The target is a HEPN domain-containing protein from Sulfobacillus thermosulfidooxidans: MRERFSMNDPVKMWRAYAQEDLDVARHAVSVGWLNSACFHAQQCGEKWLKALLTYYGQPVPRSHDLDYLADLVEPFAKNVGDIREATLVLTEYAVSSRYPSPLEIDVDEAAQAVSYAQQIQEWAEVHLARSAD

The starting binder is a nanobody of 120 residues: QVQLQESGGGLVQAGGSLRLSCAASGSISSIKIMGWYRQAPGKEREFVAGITSRGSAIYADSVKGRFTISRDNDTVYLQMNSLKPEDTAVYYCAAAFNYFIRRRSRVDYWGQGTQVTVSS

Predicted complex (target, then binder):
Amino acid sequence: MRERFSMNDPVKMWRAYAQEDLDVARHAVSVGWLNSACFHAQQCGEKWLKALLTYYGQPVPRSHDLDYLADLVEPFAKNVGDIREATLVLTEYAVSSRYPSPLEIDVDEAAQAVSYAQQIQEWAEVHLARSAD
Amino acid sequence: QVQLQESGGGLVQAGGSLRLSCAASGSISSIKIMGWYRQAPGKEREFVAGITSRGSAIYADSVKGRFTISRDNDTVYLQMNSLKPEDTAVYYCAAAFNYFIRRRSRVDYWGQGTQVTVSS
């Protein structure tokens, strides 16, 4: 069943977009598009953190710095330390993977980026899954 | 253009503590993360801990709960508690212009190293 978007539920929209980025990142690893995999892994993490800011009624800044976004979420969320490494590493891919670079991303690095995005997603889902889930 | 100077190494008995310091000087404005690696005889340099200019810390699994990394301006500290003989190594301060400090090849500057010896 396709997920429906609701213009009146921006948290669900952020979640849907974040999941799409994770799915794209996984596929990109499988076909050897490693820069694209890392970019979409970063986008997944970014959108999950923005989903949490929206959920907590906080401003959503125009930032690609996941460690900074995690700081903004921290007053409202538990165990932000569990995603600190993921937020630091993924932030590097917001810019560098969009431009030509002499530094190549290998398969292991791309797979790690996808794993970090999944860690952020799993952590974020715990915080959105209040007792009613 | 960056100099890293370690201090605080020495000989300590198992279960003891040491505090390492690393002072950074020179063209340090572009450093995103500083931290520590260590190298035991006959082994590869391995990541120990890193800390960003904003204070976010990451640790190798082998030292979590025993080591604490902290910073004060351009000086980074490693508090090493509950030391084990396996922690015996030369400890190197490391600085990077990126957050990939866990990848040895992405470290931009190294200190000269300070010996830590943990006797049983």
């Amino acid at each position: 069943m396709r997920e429906r978007f609701s213009m009146n539920d921006p948290v669900k929209m952020w979640r849907a977009y974040a999941q799409e980025d994770l799915d794209v990142a996984r596929h990109a690893v499988s076909v050897g598009w490693l820069n694209s995999a890392c970019f979409h892994a970063q986008q997944c993490g970014e959108k999950w953190l923005k989903a949490l800011l929206t959920y907590y009624g906080q401003p959503v800044p125009r930032s690609h710095d996941l460690d900074y976004l995690a700081d903004l979420v921290e007053p409202f969320a538990k165990n932000v330390g569990d995603i600190r490494e993921a937020t630091l590493v993924l932030t590097e891919y917001a810019v560098s993977s969009r431009y030509p670079s002499p530094l190549e991303i290998d398969v292991d690095e791309a797979a790690q980026a996808v794993s970090y995005a999944q860690q952020i997603q799993e952590w974020a889902e715990v915080h959105l899954a209040r007792s009613a889930d | 253009q960056v100099q890293l100077q370690e201090s605080g190494g020495g000989l300590v008995q198992a279960g003891g503590s040491l505090r390492l310091s690393c002072a950074a000087s020179g063209s340090i404005s572009s450093i995103k993360i500083m931290g520590w690696y260590r190298q035991a005889p006959g082994k590869e340099r391995e990541f120990v801990a890193g800390i960003t200019s904003r204070g976010s810390a990451i640790y190798a699994d082998s030292v979590k709960g025993r080591f604490t990394i902290s910073r004060d301006n351009d000086t980074v500290y490693l508090q090493m508690n509950s030391l084990k003989p396996e922690d015996t190594a030369v400890y190197y301060c490391a600085a990077a212009f990126n957050y990939f400090i866990r990848r040895r090849s992405r470290v931009d500057y190294w200190g000269q190293g300070t010996q830590v010896t943990v006797s049983s």

The site is largely helical and rich in acidic residues, including the target's Asp67, Asp71, Glu85, Glu92 and Glu109, with hydrophobic surface around Leu88, Val89 and Tyr93. The nanobody meets it with all three binding loops, CDR1, CDR2 and CDR3. Numbering is sequential along each chain and follows no antibody scheme.

All structures and binding outcomes here are computer predictions, not measurements. Each mutant is compared with the parent sequence, meaning the best design so far.

## Arg54 to Met

Problem: What happens when the binder's Arg54, in CDR2, becomes Met?

Solution: The mutant ranks worse. Arg54 forms salt bridges with the target's Asp67 and Asp71 and rests against Tyr68. Methionine is long and flexible but uncharged, so losing those bridges is the likely cost, although the mutant complex cannot be modelled reliably.

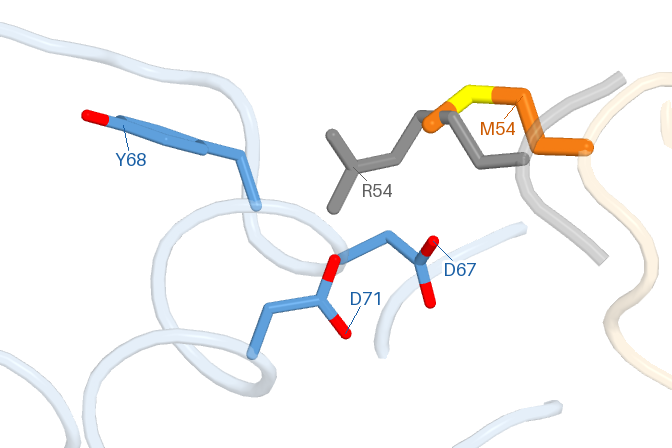
Arg54 to Met, with the old side chain in gray, the new one in orange and the target's Asp67, Tyr68 and Asp71 in blue. Throughout, dashed lines are the polar contacts of just the one model drawn; the discussion ignores those that don't recur across predictions.

## Arg54 to Ile

Problem: How does a branched side chain fare in the same place, with Arg54 to Ile?

Solution: It is predicted to bind far more weakly, and no dependable pose emerges. Isoleucine also lacks the charge, and its shorter, stiffer shape may suit the target's aspartates even less.

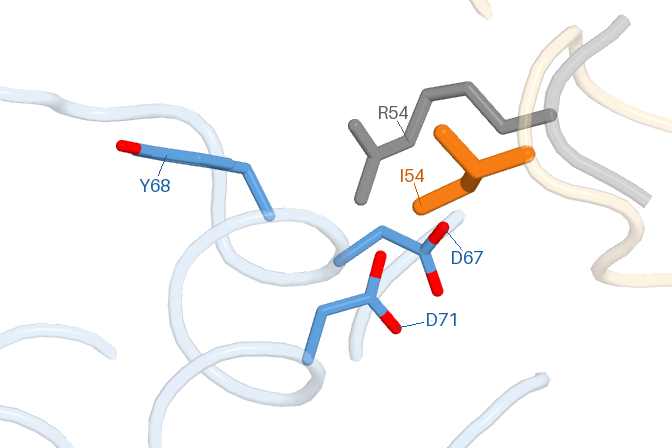
Arg54 to Ile, beside the target's Asp67, Tyr68 and Asp71.

## Arg103 to Ser

Problem: What does Arg103 to Ser do in the binder's CDR3?

Solution: This ranks better and becomes the parent sequence. Arg103 lies against the target's Glu109 without forming a salt bridge, while serine makes no lasting contact. Perhaps the bulky arginine costs more to accommodate than it gives back.

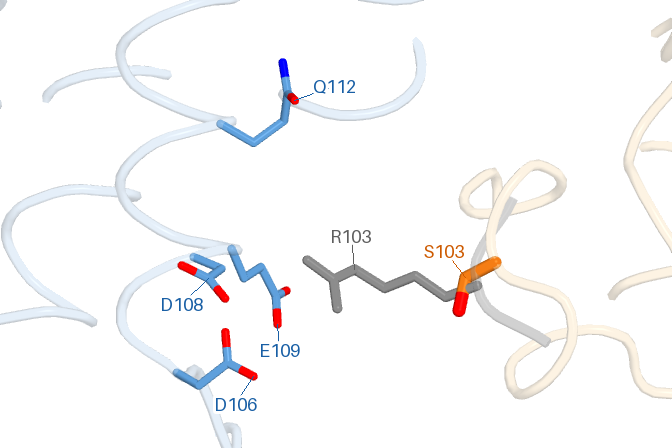
Arg103 to Ser, with the target's Asp106, Asp108, Glu109 and Gln112.

## Ser56 to Ala, Tyr99 to Leu

Problem: How does the binder respond to Ser56 to Ala in CDR2 plus Tyr99 to Leu in CDR3?

Solution: The pair is predicted to be very damaging. Ser56 hydrogen bonds to the target's Asp67 and touches Arg84, while Tyr99 lies across Leu88 and Glu92, with a backbone hydrogen bond to the latter. The mutant's placement is uncertain, and losing either the serine hydroxyl or the aromatic ring could be responsible.

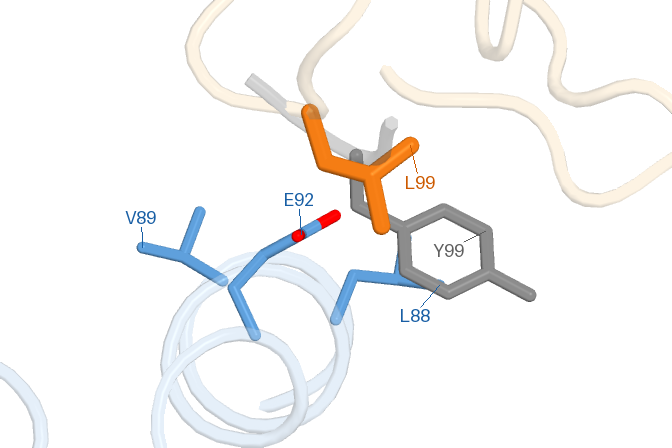
Tyr99 to Leu, with the target's Leu88, Val89 and Glu92.

## Ala57 to Tyr, Tyr99 to Ala

Problem: What if CDR2 gains a ring through Ala57 to Tyr while CDR3 loses one through Tyr99 to Ala?

Solution: The mutant ranks far worse, with no trustworthy structure. Alanine cannot cover the target's Leu88 and Glu92 as Tyr99 does, and a tyrosine might crowd the target's Arg84, which Ala57 only grazes. Both mutants lacking Tyr99 fare badly, suggesting that its ring matters, though neither isolates it.

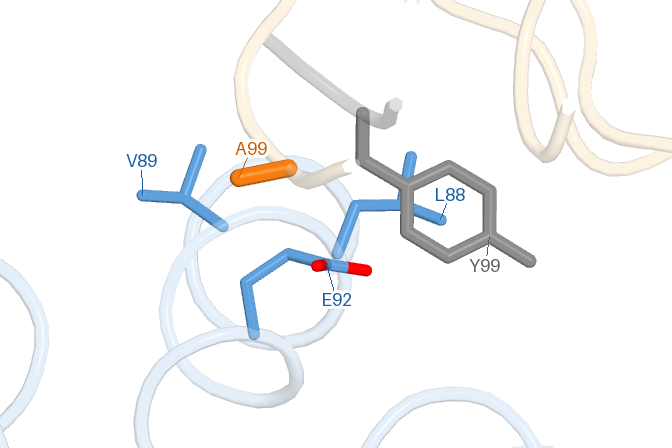
Tyr99 to Ala, with the target's Leu88, Val89 and Glu92.

## Asn98 to Ile, Arg106 to Gln

Problem: What follows from combining Asn98 to Ile and Arg106 to Gln in CDR3?

Solution: Predicted binding is much weaker. Asn98 only brushes the target's Glu92, whereas Arg106 forms a salt bridge with Glu109 that neutral glutamine cannot reproduce. The lost charge is a plausible cause, but there is no reliable pose to check, and the isoleucine may contribute.

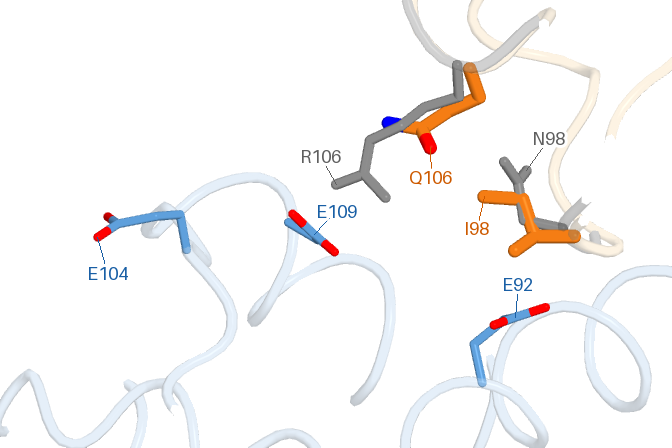
Arg106 to Gln and Asn98 to Ile, laid onto the parent sequence's pose, with the target's Glu92, Glu104 and Glu109.

## Arg54 to Val, Ile58 to His

Problem: How do Arg54 to Val and Ile58 to His, both in CDR2, affect the design?

Solution: Together they are predicted to be very harmful, leaving the binding geometry unresolved. In the parent sequence, Arg54 pairs with the target's Asp65 as well as Asp67 and Asp71, and Ile58 leans on Glu85. Valine offers those aspartates no charge, echoing the earlier substitutions here, while the histidine's share is unknown.

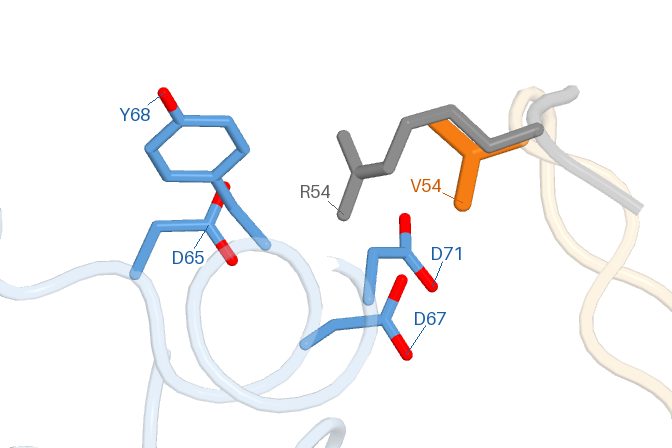
Arg54 to Val, laid onto the parent sequence's pose, with the target's Asp65, Asp67, Tyr68 and Asp71.

## Phe100 to Leu

Problem: What is the effect of Phe100 to Leu in CDR3?

Solution: The mutant is predicted to bind more tightly and is carried forward. Phenylalanine contacts the target's Val89, Glu92 and Tyr93, and leucine keeps Val89 and Glu92. Elsewhere, the binder's Ser56 now meets the target's Leu88, and its Arg106 hydrogen bonds to the target backbone at Glu104. The smaller side chain may let the loops settle more comfortably.

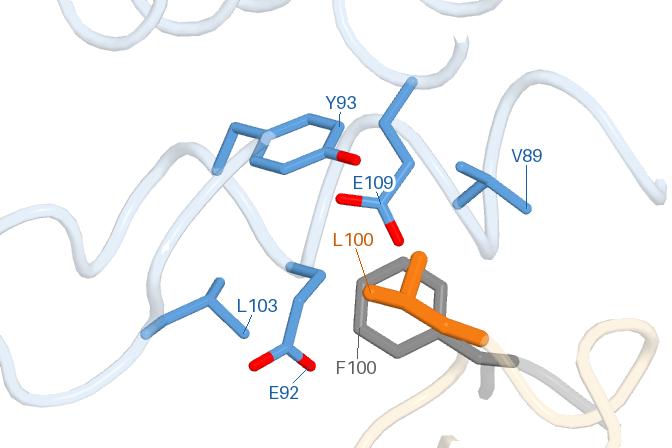
Phe100 to Leu, with the target's Val89, Glu92, Tyr93, Leu103 and Glu109.

## Arg104 to Ala

Problem: What comes of trimming the binder's Arg104 to Ala in CDR3?

Solution: The substitution is predicted to be harmless, ranking about the same, so the parent sequence stays. Neither side chain holds a contact with the target, which probably explains why this charge is dispensable.

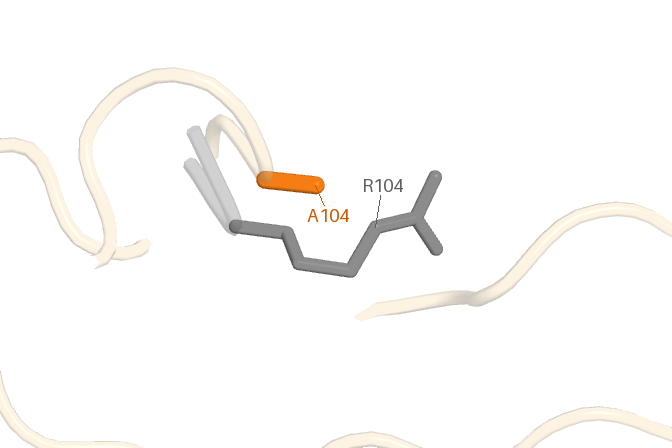
Arg104 to Ala, with no target residue close enough to draw.

## Ser29 to Asp, Ser103 to Lys

Problem: How does Ser29 to Asp in CDR1 fare alongside Ser103 to Lys in CDR3?

Solution: The pair is predicted to be advantageous, and both are kept. Unlike serine, Lys103 forms salt bridges with the target's Asp106 and Glu109, also nestling against the latter. Residue 29 has no stable contact before or after. Lysine may pair its charge better than the original arginine did, although its effect is not separated from that of Asp29.

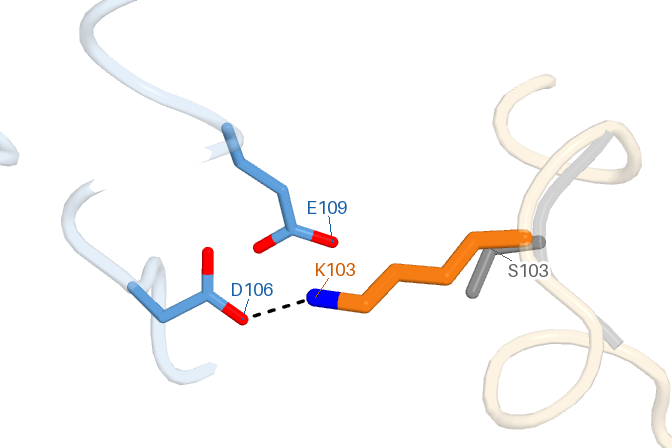
Ser103 to Lys, with the target's Asp106 and Glu109.

## Ala96 to Leu, Arg104 to Leu

Problem: What do Ala96 to Leu and Arg104 to Leu do together in CDR3?

Solution: This mutant ranks better and becomes the parent sequence. Neither position steadily touches the target, before or after. Elsewhere, the binder's Ile58 takes over from Ser56 against the target's Leu88, and Leu100 trades the target's Val89 and Leu103 for Tyr93. Arg54 also comes near the target's like-charged Arg84. These mixed shifts do not clearly explain the gain.

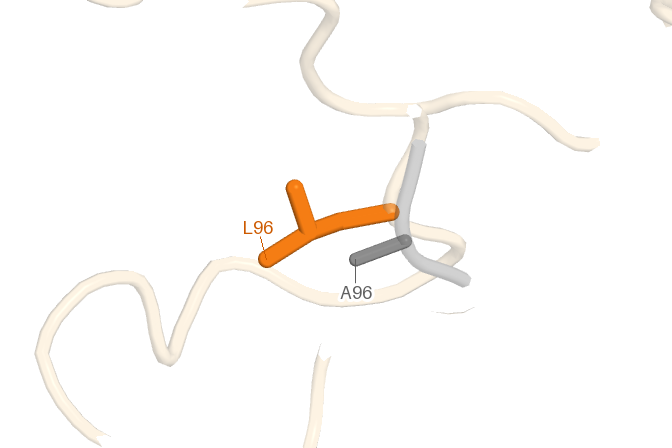
Ala96 to Leu, with no target residue near enough to show.

## Ala57 to Thr, Phe97 to Gln

Problem: Where does a mutant with Ala57 to Thr in CDR2 and Phe97 to Gln in CDR3 land?

Solution: It ranks about level and is not adopted. Residue 57 skims the target's Arg84 either way, and residue 97 stays out of steady contact. The binder's Asn98 gains packing against the target's Glu92 as Tyr99 loses it. Both substitutions seem peripheral enough to be tolerated.

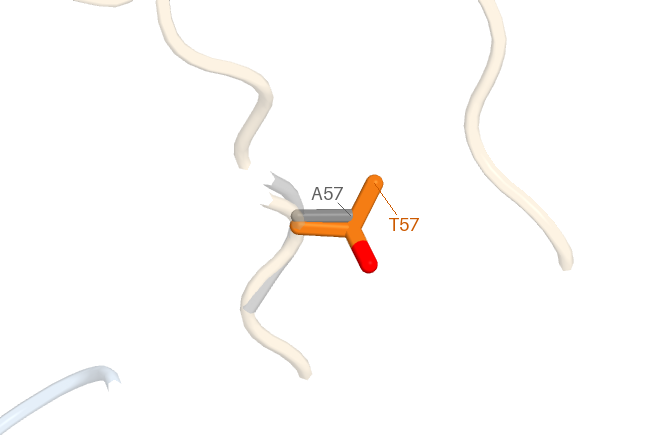
Ala57 to Thr, with no target residue within drawing range.

## Arg54 to Lys, Arg102 to Phe

Problem: What happens with Arg54 to Lys in CDR2 and Arg102 to Phe in CDR3?

Solution: The mutant is predicted to bind more weakly. Lys54 keeps the bridges to the target's Asp67 and Asp71 but loses contact with Tyr68. Phe102 gives up arginine's packing and salt bridge with the target's Glu85 and only grazes Gln112 and Tyr116. The binder's Ser56 also loses its hydrogen bond to Asp67, and Tyr99 its contact with the target's Thr91. Either substitution could account for the decline.

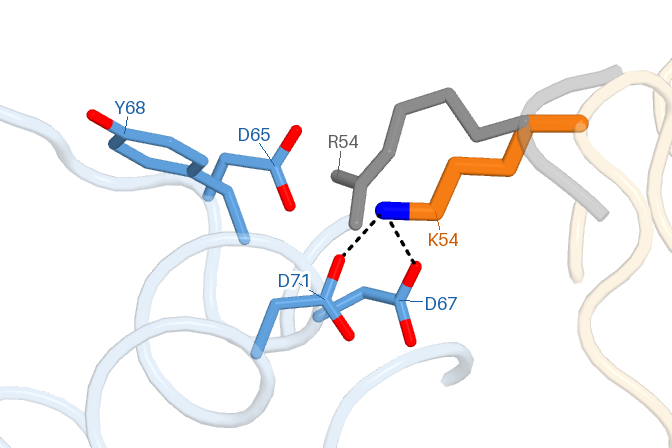
Arg54 to Lys, with the target's Asp65, Asp67, Tyr68 and Asp71.

## Ile101 to Lys, Arg106 to Gln

Problem: What if a positive charge moves along CDR3, through Ile101 to Lys and Arg106 to Gln?

Solution: The result ranks far worse and cannot be placed on the target with confidence. In the parent sequence, Ile101 sits against the target's Glu85, while Arg106 engages Glu109 and the backbone of Glu104. Net charge is unchanged, so its location may matter. Arg106 to Gln again accompanies a large drop, but is never tested alone.

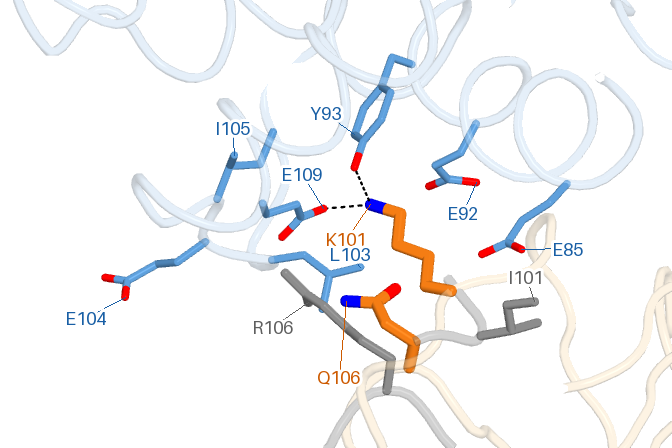
Ile101 to Lys and Arg106 to Gln, with target residues including Glu85, Glu92, Glu104 and Glu109.

## Lys32 to Arg, Asn98 to Phe

Problem: How does the binder take Lys32 to Arg in CDR1 with Asn98 to Phe in CDR3?

Solution: The combination is predicted to be harmful. Arg32 preserves the salt bridge to the target's Glu92, and Phe98 presses against the target's Glu92 and Leu103, where asparagine made little contact. However, the binder's Leu100 leaves Glu92 and Tyr93 for Leu103, and Tyr99 loses the target's Thr91. The added bulk may displace more useful packing.

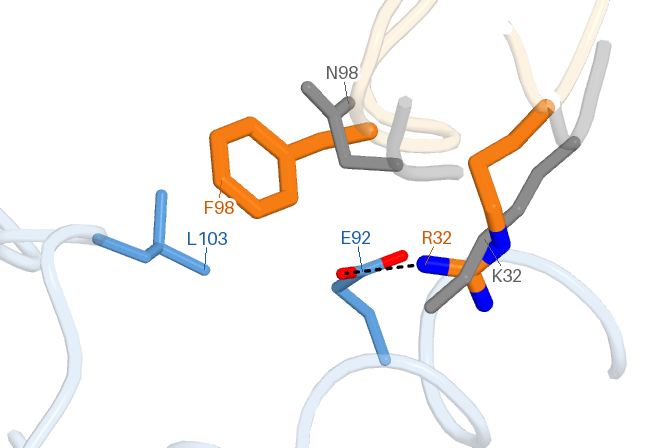
Asn98 to Phe and Lys32 to Arg, with the target's Glu92 and Leu103.

## What this target wants

The best design carries Ser29 to Asp, Ala96 to Leu, Phe100 to Leu, Arg103 to Lys and Arg104 to Leu. It ranks far better than the start, with a confidently predicted interface.

Its sequence is: QVQLQESGGGLVQAGGSLRLSCAASGSIDSIKIMGWYRQAPGKEREFVAGITSRGSAIYADSVKGRFTISRDNDTVYLQMNSLKPEDTAVYYCAALFNYLIRKLSRVDYWGQGTQVTVSS

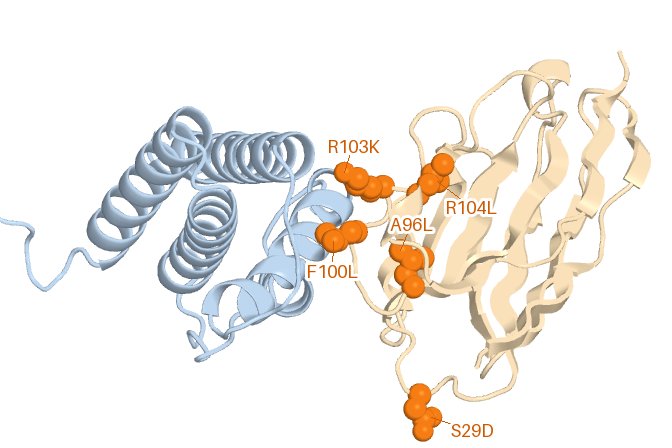
The final complex, with the target in pale blue, the binder in pale orange and side chains that differ from the start as orange spheres.

The predictions favor positive side chains placed where they can pair with the target's acids. From binder to target, these pairs are Arg54 with Asp67 and Asp71, Lys32 with Glu92, Arg102 with Glu85, Lys103 with Asp106, and Arg106 with Glu109. The evidence is clearest for Arg54, since the others rest on paired substitutions.

Among these charges, the predictions favor well-fitted packing: the binder's aromatic Tyr99 over the target's Leu88, Thr91 and Glu92, leucine rather than phenylalanine at binder position 100, and the binder's Ile58 and Ile101 against Glu85. They argue against hydrophobic replacements for Arg54 and, more tentatively, against shrinking Tyr99, neutralizing Arg102 or Arg106, or adding bulk around the target's Glu92. Positive charge without a partner, as at binder position 104, appears to add little.